Engineer: The target is a Rab-GAP TBC domain-containing protein from Euteleostomi: MLGLRSDQEVLGELVRTKAPAVGQLMDQYPGIWTLVVSRWFICLYIDILPIETVLRIWDCLFYEGSKVLFRVALTLIVHHQSEILRARSLPDVCECFKQITQGAFTLDCHTFMQKIFSEPGSLSRTTIEKLREKYRKQVEEESHQP

The starting antibody Fv is: VH: QVQLQQSGPELVRPGASVKMSCKASGYTFTWYYMHWVKQRPGQALEWIGMILPLSGKPTLNQKFRGKATLNVDKSSNTAYMQLSSLTSEDSAVYYCARESYKDAYWGQGTTLTVSS VL: DIQMTQSPASLSASVGETVTITCRASENIDGDLTWYQQKQGKSPQLLVYNANSLAEGVPSRFSGSGSGTQFSLKINSLQPEDFGGYFCQHYLHLTVTFGGGTKLEVK

Here is the predicted structure of the unmutated complex.
């Protein structure tokens, strides 16, 4: 559970690198990544993405590990960057992140699975592990403060 | 029944400062940017900037940096804009606005007259 | 920065006519264009969002179209209450830009 909250912050850091304009927008909203993507990671995309696509993601997760969860999230965000950047309020951001998980882009599971390995670019396992440790410590410190 | 109630007209001298307010009701104040917009008589709308009450963080049009200062008071659901070093070019109607993707709500405007 | 060029600046028309107002972006903005109506002495009212979607309560005689860099607001069968100012707006990446406006006057 602590690892799940830190992974939401890890995603935020990866977005600041992969889609800097989206990162800047999301930084306006304290706690935003937890608010909009917690169910993505907690539920492993169940009831978030179309069922056939979820099953394909789970096949990759079983064989290639948790890095695929970040590939999926980054692909959704990078592909819909222009749509996200139109958000003008917290409810707009929330609605946008709900909507980008649905529709033709995610329904064609074969094409979508190809894109999660191409659109985010390289993701270093070492970088992800370093970010996980950084944000795990930060989440623990916040839990112990009154 | 979203409402934005702006403060009354202001008549000020050149070189002075003025602070105007925009009181919000009918929605969750902290979730939406509050925008400020200038309109001189017979001219186009000019975006001054915006502030998100949730963070208190303003974003200003570069043209108004040093001229306008944006603040909020979350306890009273009120946004404030201060204009400094006033000149006749600052004489205008100033609007506050709450915008979302498919909705927009504007205050009634505050008329500022800068006169010697 | 993106510039929004609106034309015409002024337009005269009679009740019952159909008019078109245009807005041009200095670069591709996809469909990120909003139209406002502003009657004299009043605050702006939202007409169209996302280039072609009517805001709630807006009469169907209004329609927006366009994408990329060229956008239009069309008003079919003008009514007396339609005379006033019209502005386009673009919002992206924490920045708002307005067009110069179009004043629609009765002939």

Analyst: All structures and effects on binding described here come from computational prediction, not from laboratory measurement.

Engineer: Numbering each chain sequentially, with H: for heavy, L: for light and no prefix for the target, what does L:L92F in CDR-L3 do?

Analyst: It is predicted to be beneficial and becomes the reference, the design that later swaps build on and are compared with. Leucine rests against L85 alone, while phenylalanine spans S82, L85 and R86. L:D30 also gains a salt bridge to R86, and L:H93 a backbone hydrogen bond with L85. The broad ring probably seats the loop better on this helix.

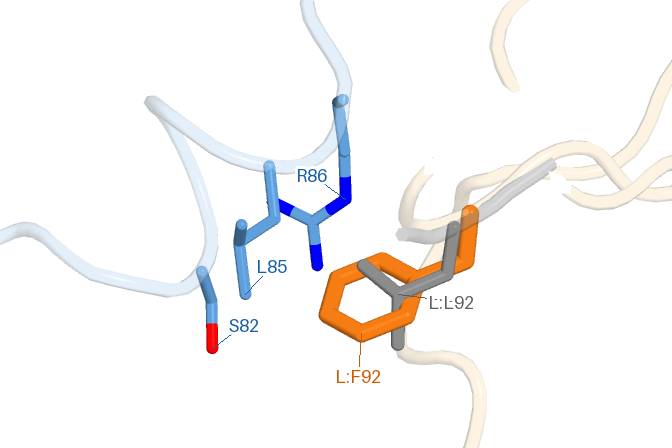
L:L92F, with the old side chain gray, the new one orange, and target residues S82, L85 and R86 blue. The close-ups each come from a single predicted structure, whose polar contacts are dashed; only those that persist from model to model count as bonds in the text.

Engineer: And L:F92G at the same position?

Analyst: That variant comes out behind in the prediction, so phenylalanine stays. Glycine has no stable contact with the target, and the new salt bridge and backbone bond disappear, although L:D30 finds S82. This suggests that side-chain bulk matters here.

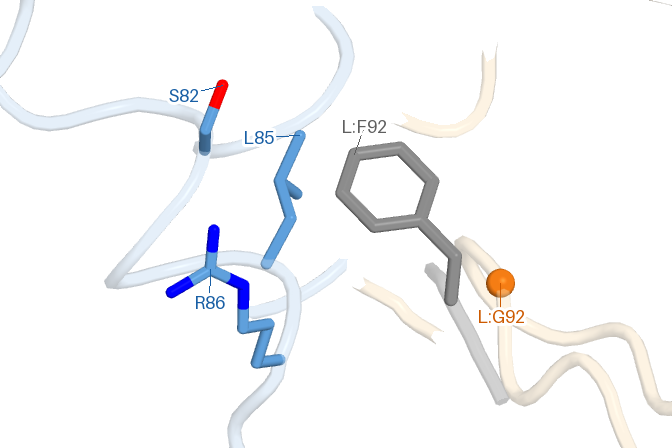
L:F92G beside target residues S82, L85 and R86.

Engineer: What about H:L54P in CDR-H2?

Analyst: The swap is predicted to be neutral and is not kept. Leucine touches Y29 and P30, whereas proline reaches only P30. A new hydrogen bond from H:S55 to Q28 may compensate.

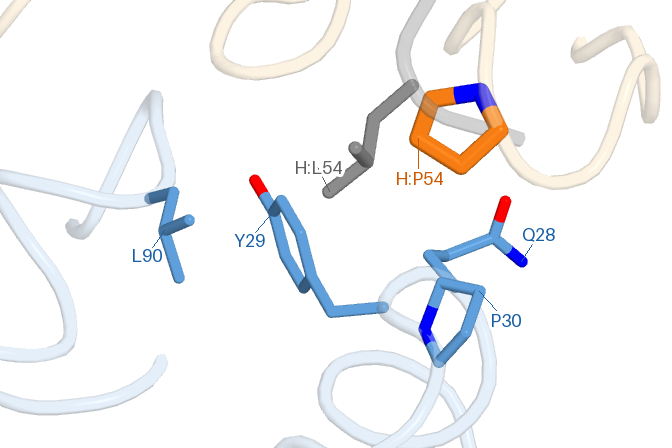
H:L54P with target residues Q28, Y29, P30 and L90.

Engineer: How do H:L54R, H:S100V and L:D30N fare together?

Analyst: They are predicted to be strongly deleterious, and the reference stands. The variant cannot be placed reliably, so its contacts are unknown. It puts a charge where leucine met Y29 and P30, adds branching in CDR-H3 near R88 and D92, and removes a CDR-L1 charge paired with R86. Any of these could be responsible.

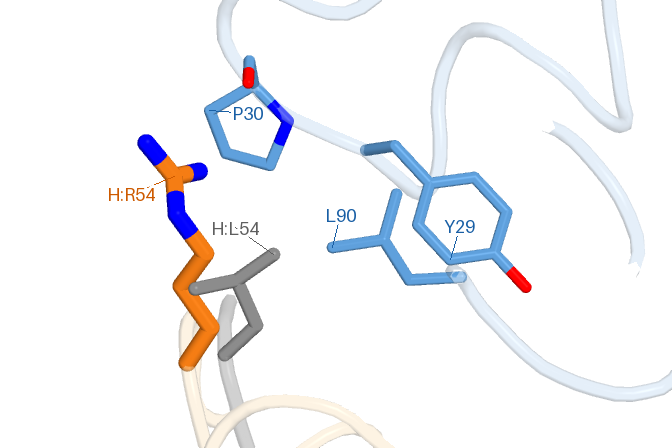
H:L54R overlaid on the earlier design's pose, near target residues Y29, P30 and L90.

Engineer: What does H:K57H do in CDR-H2?

Analyst: It comes out level in the prediction, so lysine remains. Both side chains only graze Q28, which suggests a peripheral position.

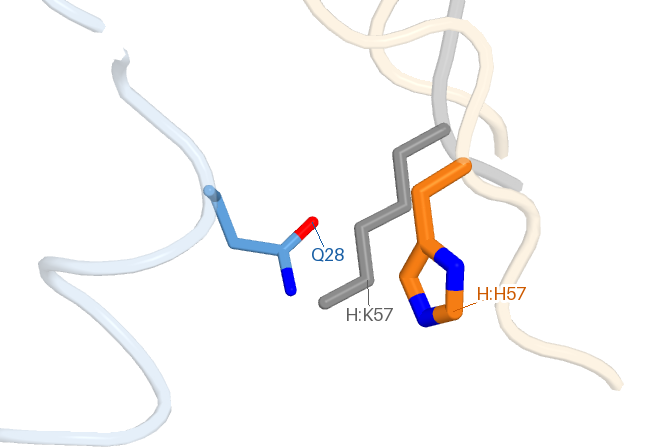
H:K57H next to target residue Q28.

Engineer: Take H:Y32R in CDR-H1, with L:D32G and L:T34S in CDR-L1.

Analyst: This variant falls far behind in the prediction and is dropped. No dependable pose emerges. In the reference, H:Y32 lies against S89 and P91, L:D32 forms salt bridges with R86 and R88, and L:T34 brushes R88. Removing an acid and adding a base near these arginines plausibly hurts, but no swap is isolated.

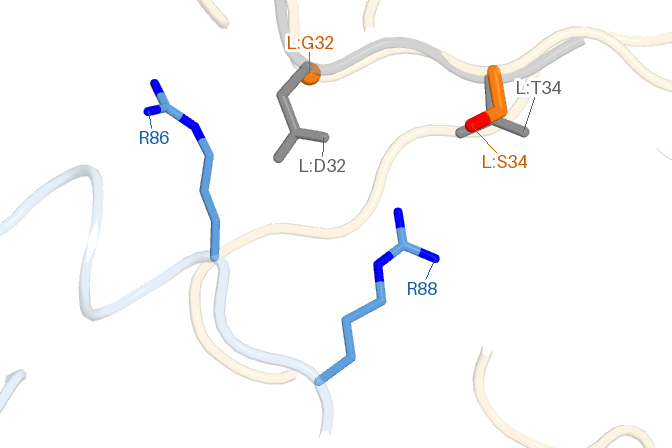
L:D32G and L:T34S overlaid on the earlier design's pose, with target residues R86 and R88.

Engineer: What about H:L52M in CDR-H2, with H:S100G and H:Y101I in CDR-H3?

Analyst: The combination comes out ahead in the prediction and becomes the reference. The old serine and tyrosine only skimmed R88 and D92. Now glycine hydrogen-bonds to R88 through its backbone, and isoleucine presses against that arginine. Methionine keeps leucine's contact with Y29, H:Y33 takes over the packing at Q28, and L:Y91 leaves R86. A closer fit around R88 may explain the gain, though the credit belongs to the set.

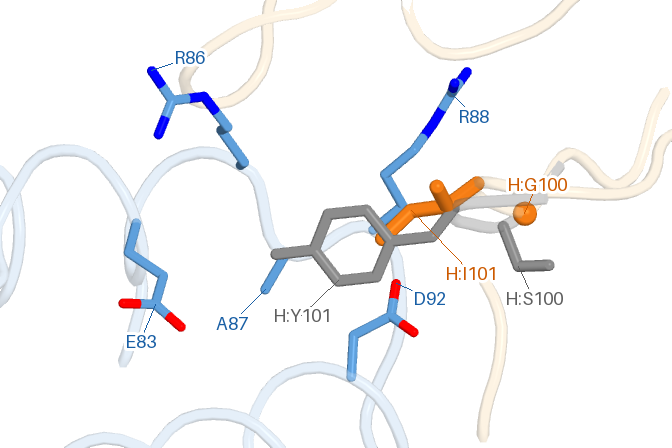
H:Y101I and H:S100G with target residues R86, A87, R88 and D92.

Engineer: And H:Y33K, H:T59N and L:D30S?

Analyst: Together they are predicted to be deleterious, so none is kept. In CDR-H1, H:Y33 lay against Q28 and R88 and hydrogen-bonded to Q28, whereas lysine makes only glancing contacts. L:S30 gives up the salt bridge to R86. These losses apparently outweigh the gains, which include a hydrogen bond to Q28 from H:N59 in CDR-H2.

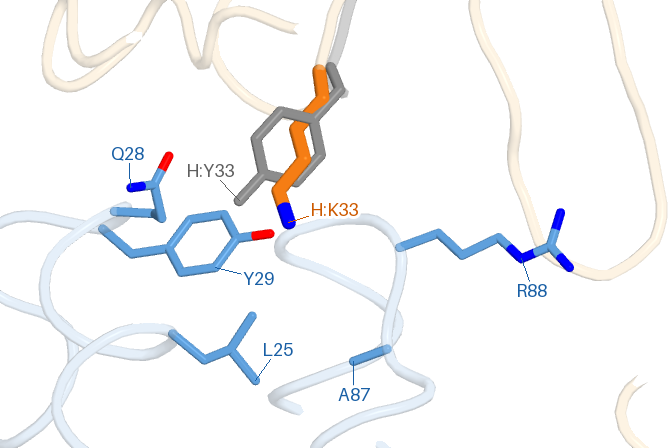
H:Y33K among target residues L25, Q28, Y29, A87 and R88.

Engineer: How does H:Y33F do alone?

Analyst: It is predicted to be beneficial and joins the reference. The ring still sits against Q28 and R88, while the hydrogen bond to Q28 is gone. The ring therefore seems to be the useful part. A partly buried hydroxyl can cost more in lost hydration than its bond repays, but the contacts alone do not explain the gain.

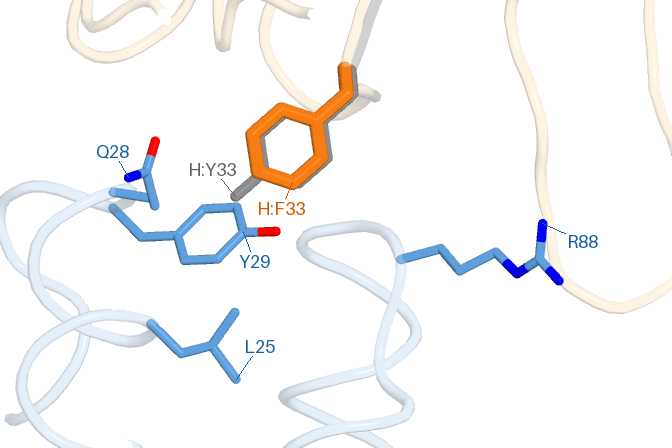
H:Y33F with target residues L25, Q28, Y29 and R88.

Engineer: What happens with L:T34E?

Analyst: The prediction is neutral, and threonine stays. Glutamate turns a faint contact with R88 into a salt bridge. R88 already pairs with H:E99, so another acid may add too little to cover the cost of burying it.

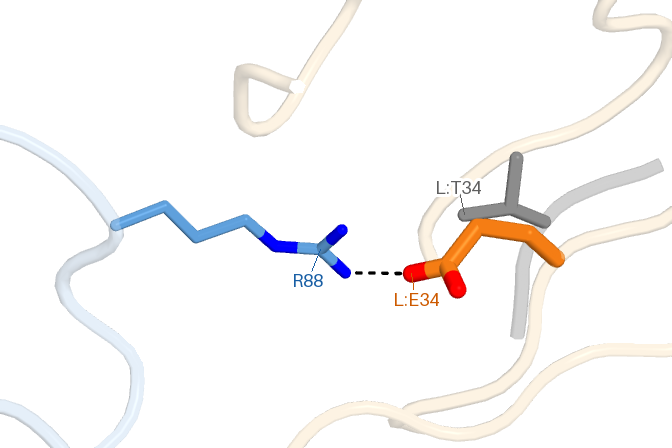
L:T34E beside target residue R88.

Engineer: Consider H:Y32L, H:T59N and L:D30E.

Analyst: This variant comes out behind in the prediction and is set aside. Leucine retains tyrosine's contact with S89 but loses P91. Asparagine again bonds to Q28, and glutamate preserves the bridge to R86. L:H93 also shifts, trading packing against Q24 for a bond to the A21 backbone. Aromatic rings often stack well on proline, so the P91 loss is a plausible cause, though not an isolated one.

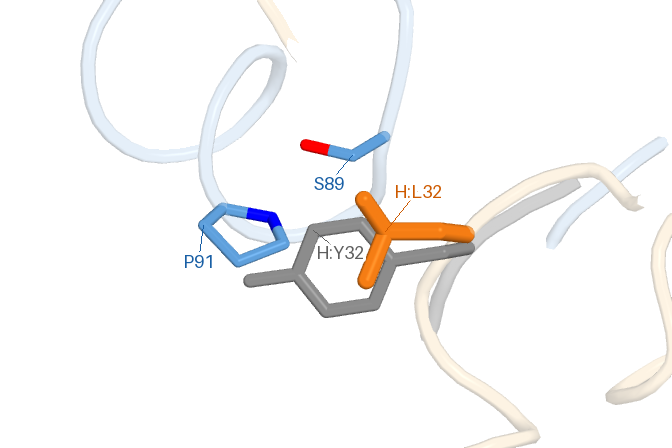
H:Y32L with target residues S89 and P91.

Engineer: And H:W31F, next door in CDR-H1?

Analyst: It is predicted to be neutral, leaving tryptophan in place. Both rings cover L90 and P91, and the main-chain hydrogen bond with L90 persists. The smaller ring appears sufficient for this nonpolar patch.

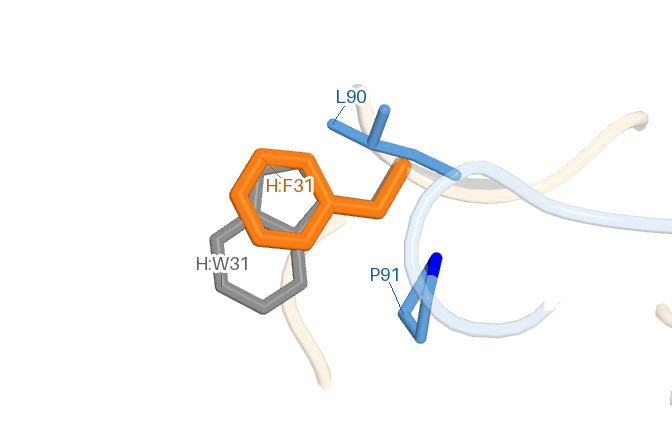
H:W31F with target residues L90 and P91.

Engineer: What do H:K57Q, H:I101K and L:T34W do together?

Analyst: They draw level with the reference in the prediction and are not adopted. Lysine gives up isoleucine's packing against R88 and D92 for slight contacts with D92, E95 and Q99. Meanwhile glutamine settles against Q28 and tryptophan against R88, where their predecessors hardly reached. Gains and losses may cancel.

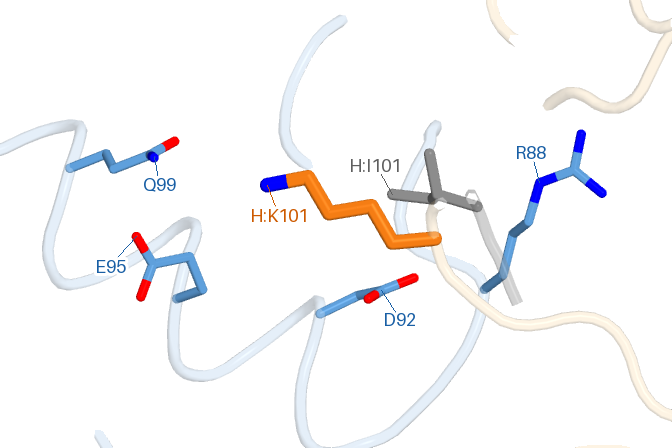
H:I101K with target residues R88, D92, E95 and Q99.

Engineer: How about L:L94Q in CDR-L3?

Analyst: Its predicted effect is neutral, so leucine is retained. Glutamine keeps the contact with L25, loses Q24 and hydrogen-bonds to Q28. CDR-H2 gains bonds to D27 and Q28, while L:H93 loses its bond to Q24. It looks like an even exchange.

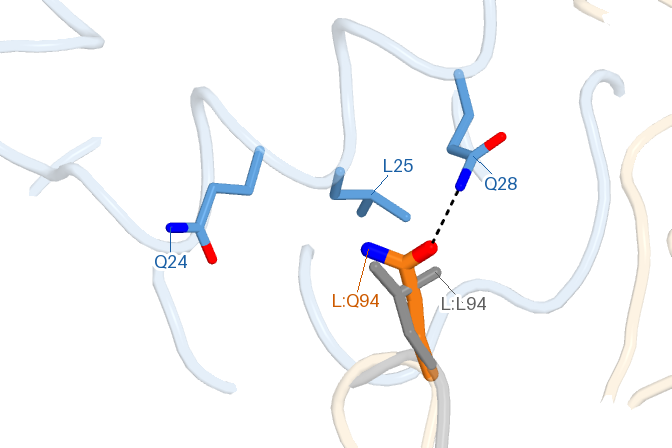
L:L94Q with target residues Q24, L25 and Q28.

Engineer: And H:I101L?

Analyst: It comes out neither ahead nor behind in the prediction, and isoleucine stays. Both isomers lie against R88 and D92, so the position of the branch seems unimportant.

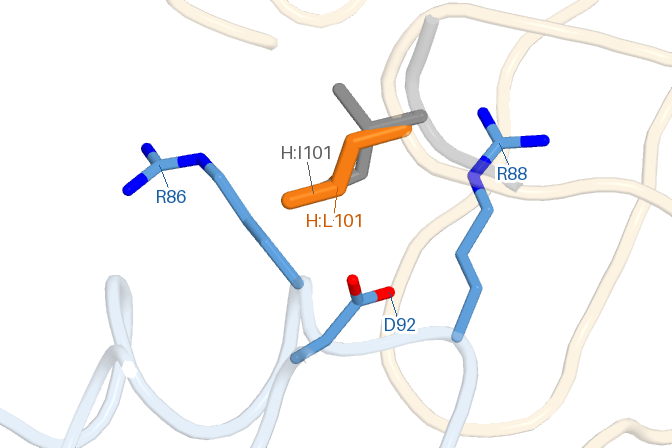
H:I101L with target residues R86, R88 and D92.

Engineer: Which design is best overall?

Analyst: The one carrying L:L92F, H:L52M, H:S100G, H:Y101I and H:Y33F. It comes out far ahead of the start in the prediction, with a confidently modelled interface: VH: QVQLQQSGPELVRPGASVKMSCKASGYTFTWYFMHWVKQRPGQALEWIGMIMPLSGKPTLNQKFRGKATLNVDKSSNTAYMQLSSLTSEDSAVYYCAREGIKDAYWGQGTTLTVSS VL: DIQMTQSPASLSASVGETVTITCRASENIDGDLTWYQQKQGKSPQLLVYNANSLAEGVPSRFSGSGSGTQFSLKINSLQPEDFGGYFCQHYFHLTVTFGGGTKLEVK

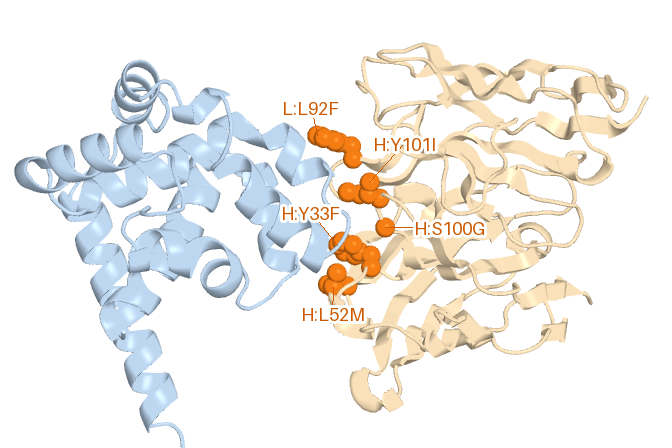
The whole final complex, with the target pale blue, the binder pale orange and the side chains that differ from the start as orange spheres.

Engineer: What does this target want from a binder?

Analyst: The predictions favor acids and nonpolar surfaces around the stretch from S82 to D92. L:D30 and L:D32 pair with R86, and H:E99 with R88. The clearest single-swap evidence supports phenylalanine at L:92, across S82, L85 and R86, and at H:33, against Q28 and R88. L:Y91 and H:I101 also flank R88, and the H:M52, H:G100 and H:I101 set is favored as a group.

Aromatic rings at H:31 and H:32 cover S89 to P91, with either tryptophan or phenylalanine serving at H:31. On the stretch from A21 to P30, L:H93, L:L94 and CDR-H2 supply packing and hydrogen bonds. H:54, H:57, H:101, L:34 and L:94 each tolerate some change without predicted gain.

The predictions disfavor stripping the side chain from L:92. They also disfavor combinations that remove the rings at H:32 or H:33 or the acids facing R86, although the individual causes remain uncertain. An added hydrogen bond or salt bridge does not by itself mean better predicted binding.